A nanobody against CssR, one substitution at a time

The target was the bacterial transcriptional regulatory protein CssR, possibly a single domain of it, with this sequence: MDVFNRPDGVEDSKKTANPSESENNTILVAEDNKETSYFIKVVLEKSGYKVMISADGEDAIKRFMGNKDKIRLLILDVMMPGKNGKEVYDEIVKMSPDIKVIFVSGFTADIIHEEEICKEGQGYLKKPFLAKDLIGKVKEITGE

The starting binder was a nanobody (VHH) of 112 residues: EVQLVESGGGLVQAGGSLRLSCVASGIDLIDSLLAWYRQPPGNERDWVATIYKEEPAYADSVKGRFTVSRDNAKNTLYLQMNSLEPEDTATYYCWDQFEVIWGQGTLVTVSS

This is the structural model for those sequences.
């Protein structure tokens, strides 16, 4: 018997009992690569953000819909199985037009240029990136 | 100045065990984001495991066989490797994500 294998949905989807405590302090991260998602989570939590992790695009949309008042920023890996990061963003923006996003990709330069986002409130990070690059991009996009 | 020094590599038969150590200096290990990577002969470095404070994460290929841990009193990160397979043959590196520094590596060879 191993608690590490238990379904952890209550802890992963725990909603705060204090709705005004966070003021959109939550970042939703959609990333199927465990190394990258763990790194992002640690760096952002160390900087004072709350972080929700989804391993696929459909789960990301579900978590967003259940937590939209808390989520300040999306960090979306472009390449995910099923719905990719762009598809996830396109769905979420219909419901929350002002939501900010950072796309994360390990794509070649050609794919990066095709997927590049020019609108205000959208950012881009190429893998691999350092903790300072992640934090710098988050501050840039959120206006901090 | 930050330094990471790995040790504990060597030759071991398949099914055997080894424990690698990474001794850190110039940093407080409790606030570090440390990882183990490995580089098989002729290949690129692959992620093995990361730990921050008491929370580890593992690559699928080693989950259940390898355990990352640390001893703050000795400022040392460990990688316990059990049920070793020839595919685990590699140079194992310690990596500090925040200081952006690698150790020198320790060679692990697993014979059939």
């Amino acid at each position: 018997m191993d608690v590490f294998n238990r379904p952890d949905g209550v802890e992963d989807s725990k909603k705060t009992a204090n709705p005004s405590e966070s003021e959109n302090n939550t970042i939703l991260v959609a990333e199927d690569n465990k190394e990258t998602s763990y790194f992002i989570k640690v760096v952002l939590e160390k900087s004072g953000y709350k972080v929700m992790i989804s391993a696929d695009g459909e789960d990301a949309i579900k978590r967003f819909m259940g937590n939209k008042d808390k989520i300040r920023l999306l960090i979306l890996d472009v390449m995910m199985p099923g719905k990719n990061g762009k598809e996830v963003y396109d769905e979420i923006v219909k419901m929350s037009p002002d939501i900010k996003v950072i796309f994360v990709s390990g794509f070649t330069a050609d794919i990066i240029h095709e997927e590049e986002i020019c609108k205000e409130g959208q950012g881009y990070l190429k893998k691999p990136f350092l903790a300072k690059d992640l934090i710098g991009k988050v501050k840039e996009i959120t206006g901090e | 100045e930050v330094q990471l020094v790995e040790s504990g590599g060597g030759l071991v038969q398949a099914g055997g065990s080894l424990r690698l150590s990474c001794v850190a200096s110039g940093i407080d290990l409790i606030d570090s984001l440390l990882a183990w990577y490995r580089q098989p002969p002729g290949n690129e470095r692959d992620w093995v495991a990361t730990i921050y404070k008491e929370e580890p994460a593992y690559a699928d290929s080693v989950k259940g066989r390898f355990t990352v841990s640390r001893d703050n009193a000795k400022n040392t990160l460990y990688l316990q490797m059990n049920s070793l397979e020839p595919e685990d043959t590699a140079t194992y590196y310690c990596w500090d994500q925040f200081e952006v520094i690698w150790g020198q590596g320790t060679l692990v060879t697993v014979s059939s």

Residues are numbered sequentially along each chain, not by an antibody numbering scheme. The site on the target was mostly helical, comprising Lys34, Glu35, Tyr38, Phe39, Lys41, Val42, Val43, Glu45, Lys46 and Ala131, with Leu130 in a loop. It thus offered aromatic and aliphatic surface interspersed with charges. Every structure and every effect on binding described here was computed, and none was measured.

In the starting model, the binder's Leu33, in CDR1, lay against the target's Phe39 and Val42, while CDR2 gathered around the target's Tyr38. From CDR3, Gln97, Phe98 and Val100 reached the target's Phe39, Lys46, Leu130 and Ala131, and framework residues met its Lys34 and Glu35. Each variant was compared with the parent sequence, meaning the best design up to that point. All substitutions were in the binder.

For p.Gln97Glu, in CDR3, the computed result was weaker binding to the target. Glutamate rested on the target's Phe39 just as glutamine had, so the contacts did not explain the decline. One possibility is that a negative charge was costly to shield from water beside an aromatic ring. The parent sequence was kept.

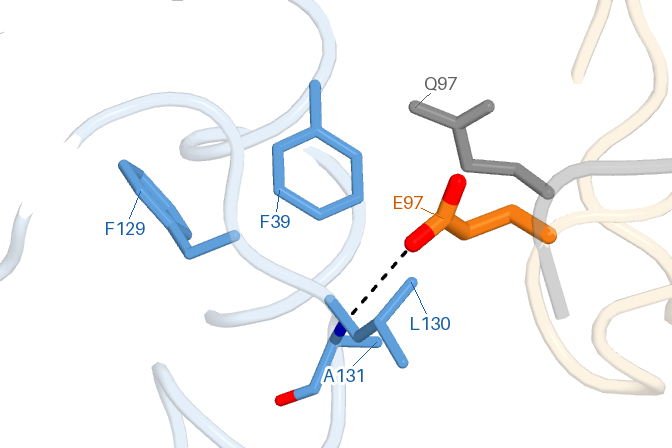
Close-up of p.Gln97Glu, with the old side chain in gray, the new one in orange, and the target's Phe39, Phe129, Leu130 and Ala131 in blue. The close-ups each come from a single predicted structure, whose polar contacts are dashed; some don't hold up in repeat predictions, and the text doesn't count them.

The CDR2 substitution p.Ala57Pro seemed to enhance predicted affinity. Both residues lay against the target's Tyr38. Elsewhere, the binder's Tyr37 stopped packing on the target's Glu35, and its Glu55 lost a backbone hydrogen bond to Tyr38, so added contacts were not the explanation. Proline restricts the backbone and presents a small nonpolar ring, which may have steadied CDR2 against the tyrosine. Pro57 was carried forward.

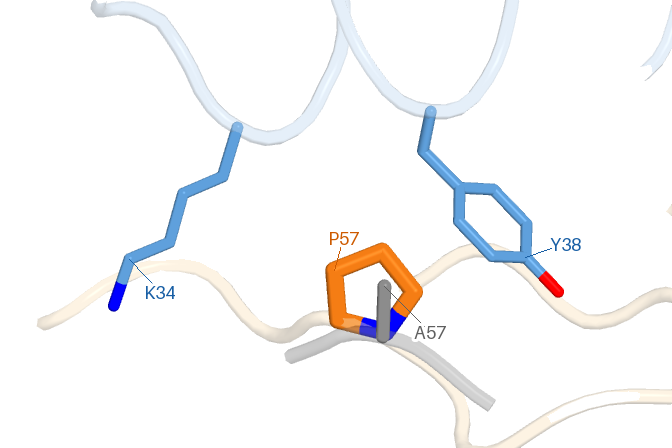
Close-up of p.Ala57Pro with the target's Lys34 and Tyr38.

When p.Gln97Ile was introduced into the parent sequence, predicted binding declined sharply. Isoleucine still touched the target's Phe39, but the binder shifted. Its Tyr37, Tyr52 and Phe98 picked up contacts with the target's Glu35, Glu45 and Val43, respectively. Meanwhile Leu33 left Phe39, Thr50 left Tyr38, and Tyr52 lost its backbone hydrogen bond to Tyr38. A side chain that branches close to the backbone may have fitted poorly here, loosening the hold on both target rings. Gln97 stayed.

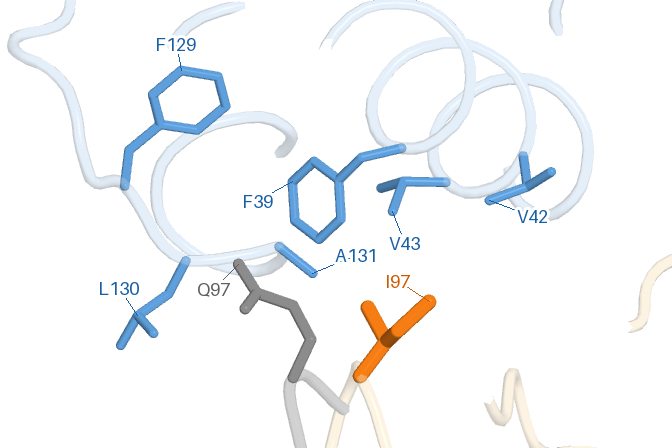
Close-up of p.Gln97Ile with the target's Phe39, Val42, Val43, Phe129, Leu130 and Ala131.

Against the target, the p.Tyr52Arg form was predicted to perform far worse than the parent sequence. This CDR2 tyrosine had spread over the target's Tyr38, Val42 and Lys46 and made a backbone hydrogen bond to Tyr38. With arginine, the binder could not be placed reliably. Trading a broad ring for a flexible cation near a lysine plausibly spoiled the fit, and the substitution was dropped.

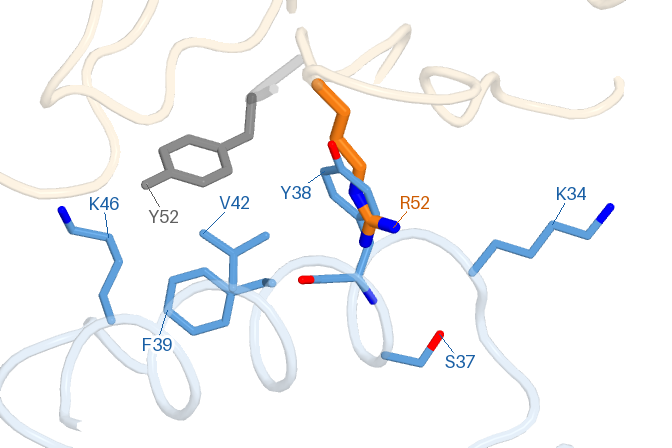
Close-up of p.Tyr52Arg, laid onto the earlier design's pose, with the target's Lys34, Ser37, Tyr38, Phe39, Val42 and Lys46.

The p.Glu54Asp variant, also in CDR2, was predicted to bind more avidly than the parent sequence. Like glutamate, aspartate formed a salt bridge with the target's Lys41 while sitting near the like charge of its Glu45. The binder's Tyr52 lost its backbone bond to Tyr38 and its contact with Lys46. These changes did not account for the gain, although a shorter acid has less freedom to lose on forming an ion pair. Asp54 joined Pro57 in the parent sequence.

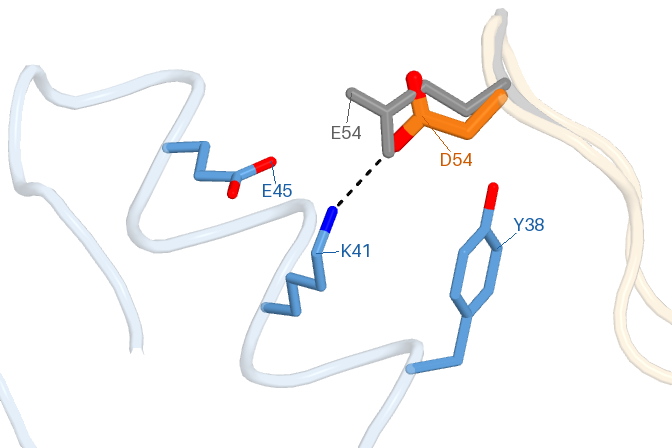
Close-up of p.Glu54Asp, with the old binder laid onto the new pose, showing the target's Tyr38, Lys41 and Glu45.

For p.Pro57His, the calculation gave much weaker binding. Proline had nestled against the target's Tyr38, whereas the histidine variant yielded no trustworthy arrangement of the two chains. Since both alanine and proline had been accommodated, the larger, more polar ring may have been too much for this spot. Pro57 was retained.

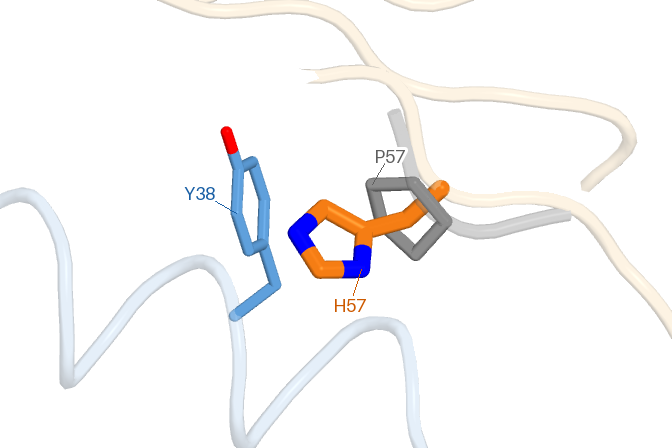
Close-up of p.Pro57His, laid onto the earlier design's pose, with the target's Tyr38.

In CDR3, p.Phe98Trp seemed to leave predicted affinity intact. Phenylalanine had leaned on the target's Lys46, whose long hydrocarbon stem can support a ring. Tryptophan kept that contact and extended to Val42 and Val43, but the binder's Tyr58 lost a backbone hydrogen bond to the target's Lys34. There was apparently room for a larger ring, with no net benefit, and Phe98 stayed.

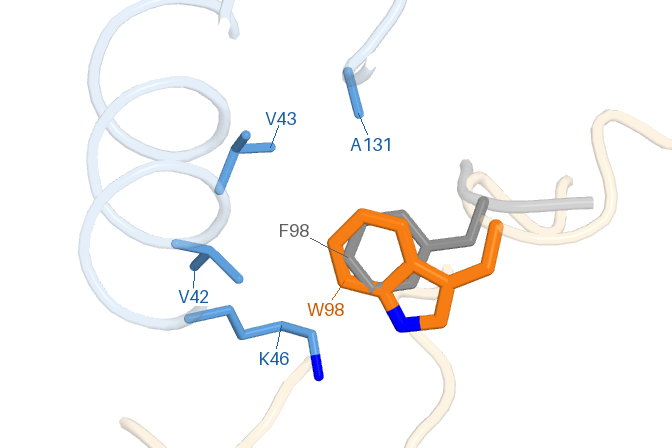
Close-up of p.Phe98Trp with the target's Val42, Val43, Lys46 and Ala131.

Once p.Tyr58Trp was placed in CDR2, modelled binding fell steeply. Tyr58 had been linked to the target's Lys34 through a backbone hydrogen bond, and with tryptophan no dependable complex emerged. That bond alone did not explain the result, because the previous variant had lost it without penalty. The bulkier ring may have crowded its surroundings. It was not adopted.

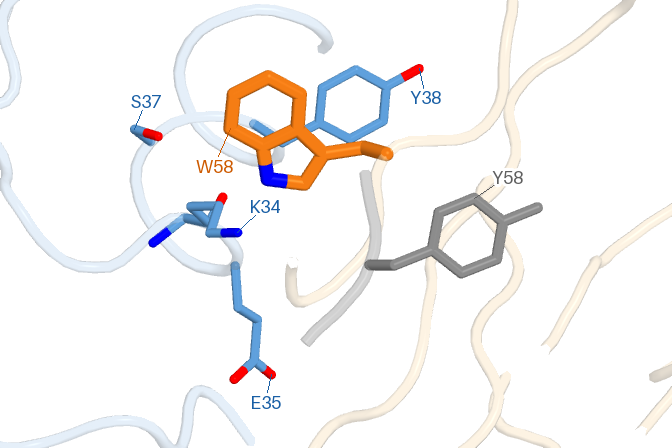
Close-up of p.Tyr58Trp, laid onto the earlier design's pose, with the target's Lys34, Glu35, Ser37 and Tyr38.

The p.Glu99Tyr form performed on a par with the parent sequence in the prediction. Although this position lay in CDR3 between residues that touched the target, neither glutamate nor tyrosine made a lasting contact. That probably explains why exchanging a charge for a ring mattered so little. Glu99 remained.

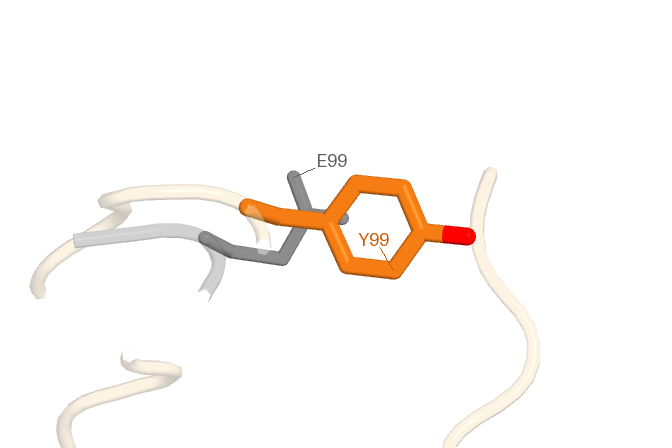
Close-up of p.Glu99Tyr, with no target residue near enough to be drawn.

The CDR1 variant p.Leu33Tyr was expected to bind less avidly than the parent sequence. Leucine had fitted against the target's Phe39 and Val42. Tyrosine touched both and added Tyr38, while the backbone bond between the binder's Tyr58 and the target's Lys34 disappeared. Touching more of the target evidently did not ensure a better fit, and a rigid ring may have suited this space less well than leucine, which was kept.

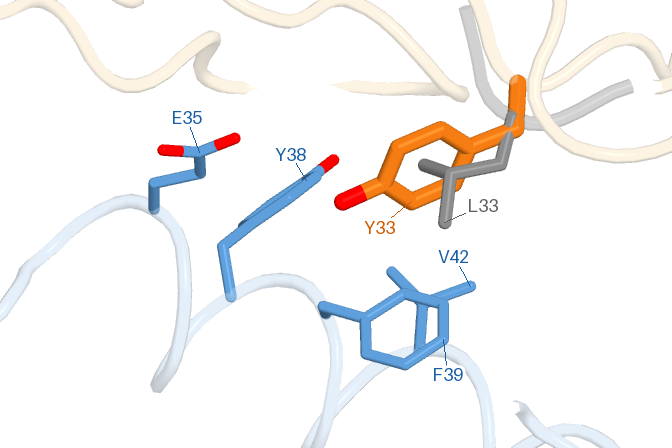
Close-up of p.Leu33Tyr with the target's Glu35, Tyr38, Phe39 and Val42.

Computed binding for p.Tyr52Leu was far weaker. In this parent sequence the tyrosine covered the target's Tyr38 and Val42, and its replacement left the binder's position uncertain. Leucine is nonpolar and uncharged, so the earlier arginine result was probably about more than charge. Both substitutions pointed to a need for tyrosine's flat ring or its hydroxyl. The parent sequence stood.

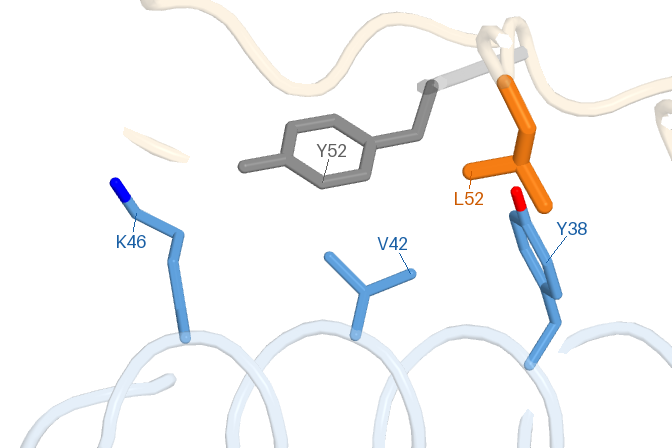
Close-up of p.Tyr52Leu, laid onto the earlier design's pose, with the target's Tyr38, Val42 and Lys46.

The substitution p.Phe98Arg appeared to diminish predicted affinity greatly. Where phenylalanine had rested on the target's Lys46, arginine found no stable partner, and the binder moved. Lys46 instead made a backbone hydrogen bond with the binder's Asp31 and packed against its Tyr52. Loss of the ring, perhaps compounded by repulsion between arginine and lysine, was a likely cause. The substitution was discarded.

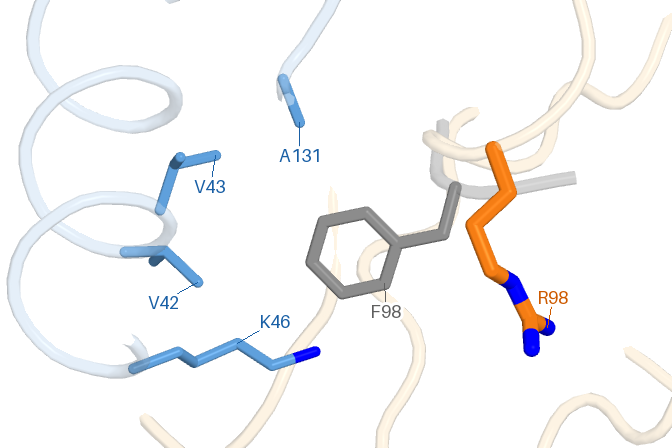
Close-up of p.Phe98Arg with the target's Val42, Val43, Lys46 and Ala131.

With p.Gln97Tyr introduced into the parent sequence, predicted binding improved. Glutamine had contacted only the target's Phe39. Tyrosine kept that contact and also packed against and hydrogen bonded to the target's Glu35. A ring tipped with a hydroxyl can serve an aromatic neighbor and a carboxylate at once, which may be why it helped where glutamate and isoleucine had not. Tyr97 was carried forward with Asp54 and Pro57.

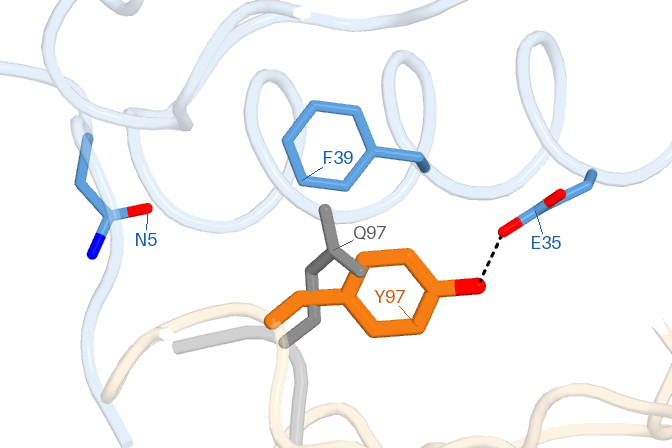
Close-up of p.Gln97Tyr with the target's Asn5, Glu35 and Phe39.

Against the target, the p.Thr50Ile form was modelled as roughly equal to the parent sequence. This CDR2 threonine had touched the target's Tyr38, and isoleucine reached Glu35 and Phe39 as well. The binder's Tyr52 and Asp54 gained backbone hydrogen bonds to Tyr38, while its Tyr58 lost the one to Lys34. The extra nonpolar bulk seemed to be tolerated without being useful, so Thr50 stayed.

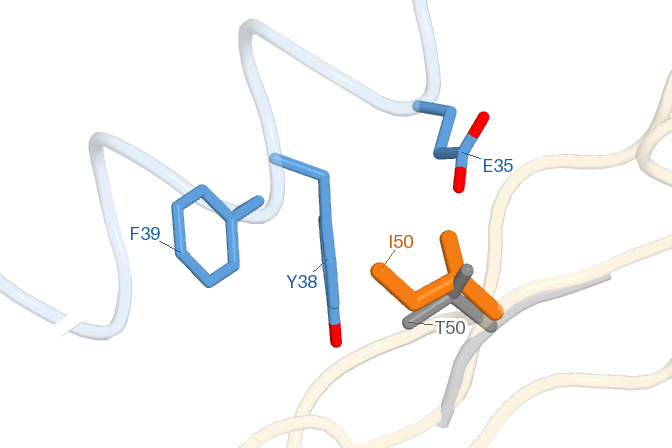
Close-up of p.Thr50Ile with the target's Glu35, Tyr38 and Phe39.

The p.Tyr52Arg variant, now made in the parent sequence carrying Asp54 and Tyr97, was predicted to bind far less avidly. Tyrosine had spanned the target's Tyr38, Val42 and Lys46, and arginine again gave no convincing binding mode. The improvements elsewhere had apparently not made this tyrosine dispensable, and it was kept.

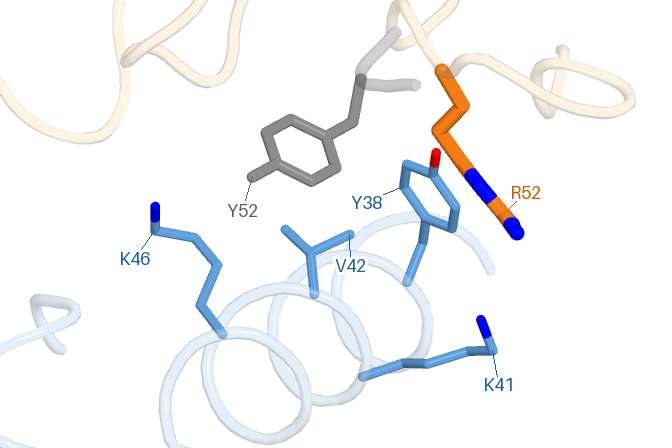
Close-up of p.Tyr52Arg, laid onto the earlier design's pose, with the target's Tyr38, Lys41, Val42 and Lys46.

For p.Phe98Ser, weaker binding was computed. Phenylalanine had lain against the target's Lys46 and Ala131, but the small, polar serine held no consistent contact, and the binder's Tyr58 again lost its backbone bond to the target's Lys34. The penalty was milder than with arginine, consistent with removing the ring without adding an unfavorable charge. Phe98 was retained.

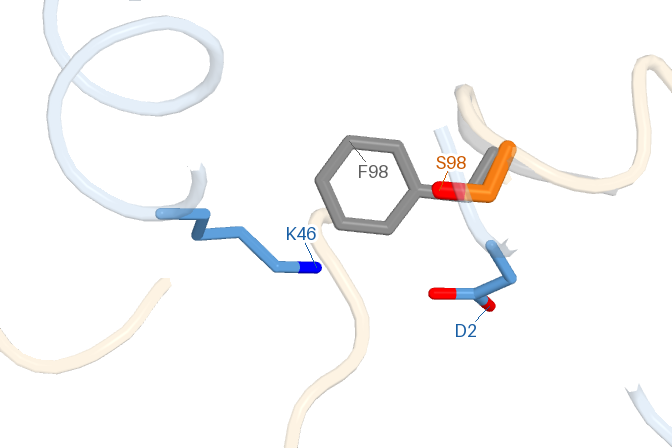
Close-up of p.Phe98Ser, with the old binder laid onto the new pose, showing the target's Asp2 and Lys46.

The substitution p.Leu33Ile seemed to lower predicted affinity. Leucine had touched the target's Tyr38, Phe39 and Val42, whereas isoleucine sat farther along the helix, on Val42, Val43 and Lys46. The binder's Asp31 gained a salt bridge and a backbone hydrogen bond with Lys46, and its Tyr37 packed on Glu35. However, its Tyr52 came off Tyr38, and its Tyr97 lost both the hydrogen bond and the packing with Glu35. Together with the tyrosine variant, this suggested that leucine's particular shape mattered. Leu33 stayed.

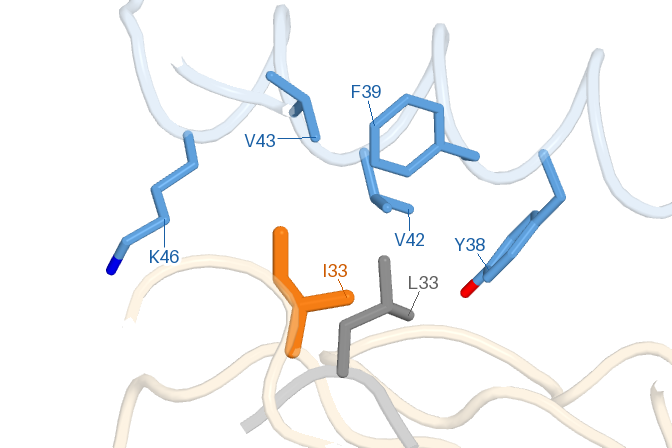
Close-up of p.Leu33Ile with the target's Tyr38, Phe39, Val42, Val43 and Lys46.

The best design overall carried p.Glu54Asp, p.Ala57Pro and p.Gln97Tyr. It was predicted to bind far better than the starting nanobody, with a confidently modelled interface, and had this sequence: EVQLVESGGGLVQAGGSLRLSCVASGIDLIDSLLAWYRQPPGNERDWVATIYKDEPPYADSVKGRFTVSRDNAKNTLYLQMNSLEPEDTATYYCWDYFEVIWGQGTLVTVSS

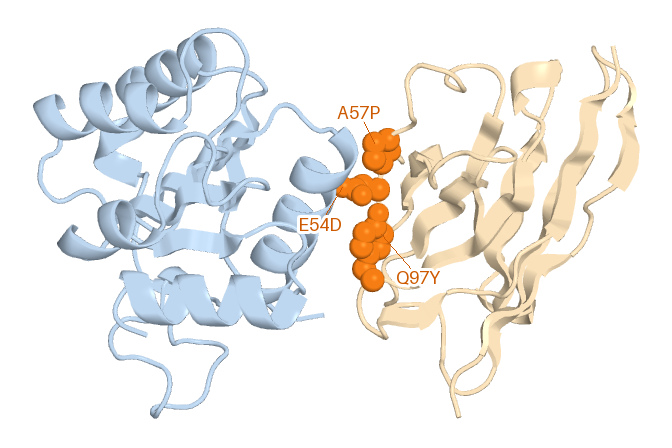
The whole final complex, with the target in pale blue, the binder in pale orange, and side chains that differ from the start as orange spheres.

The predictions favored a binder that closely covered the target's Tyr38, Phe39 and Val42. That meant leucine at binder position 33, tyrosine at 52, a compact residue at 57, preferably proline, and threonine or isoleucine at 50. They favored tyrosine at 97, linking the target's Phe39 to its Glu35, an aromatic ring at 98 against its Lys46, and the shorter acid at 54 for its Lys41. The binder's Tyr37, Trp47 and Asp60 supported the interface at the target's Lys34 and Glu35, and its Val100 touched Leu130, though none of these was varied.

The predictions disfavored arginine or leucine at 52, arginine or serine at 98, glutamate or isoleucine at 97, tyrosine or isoleucine at 33, and the bulkier histidine at 57 and tryptophan at 58. Extra contacts alone did not reliably help. The models favored side chains whose shape and polarity preserved the fit around the target's Tyr38 and Phe39.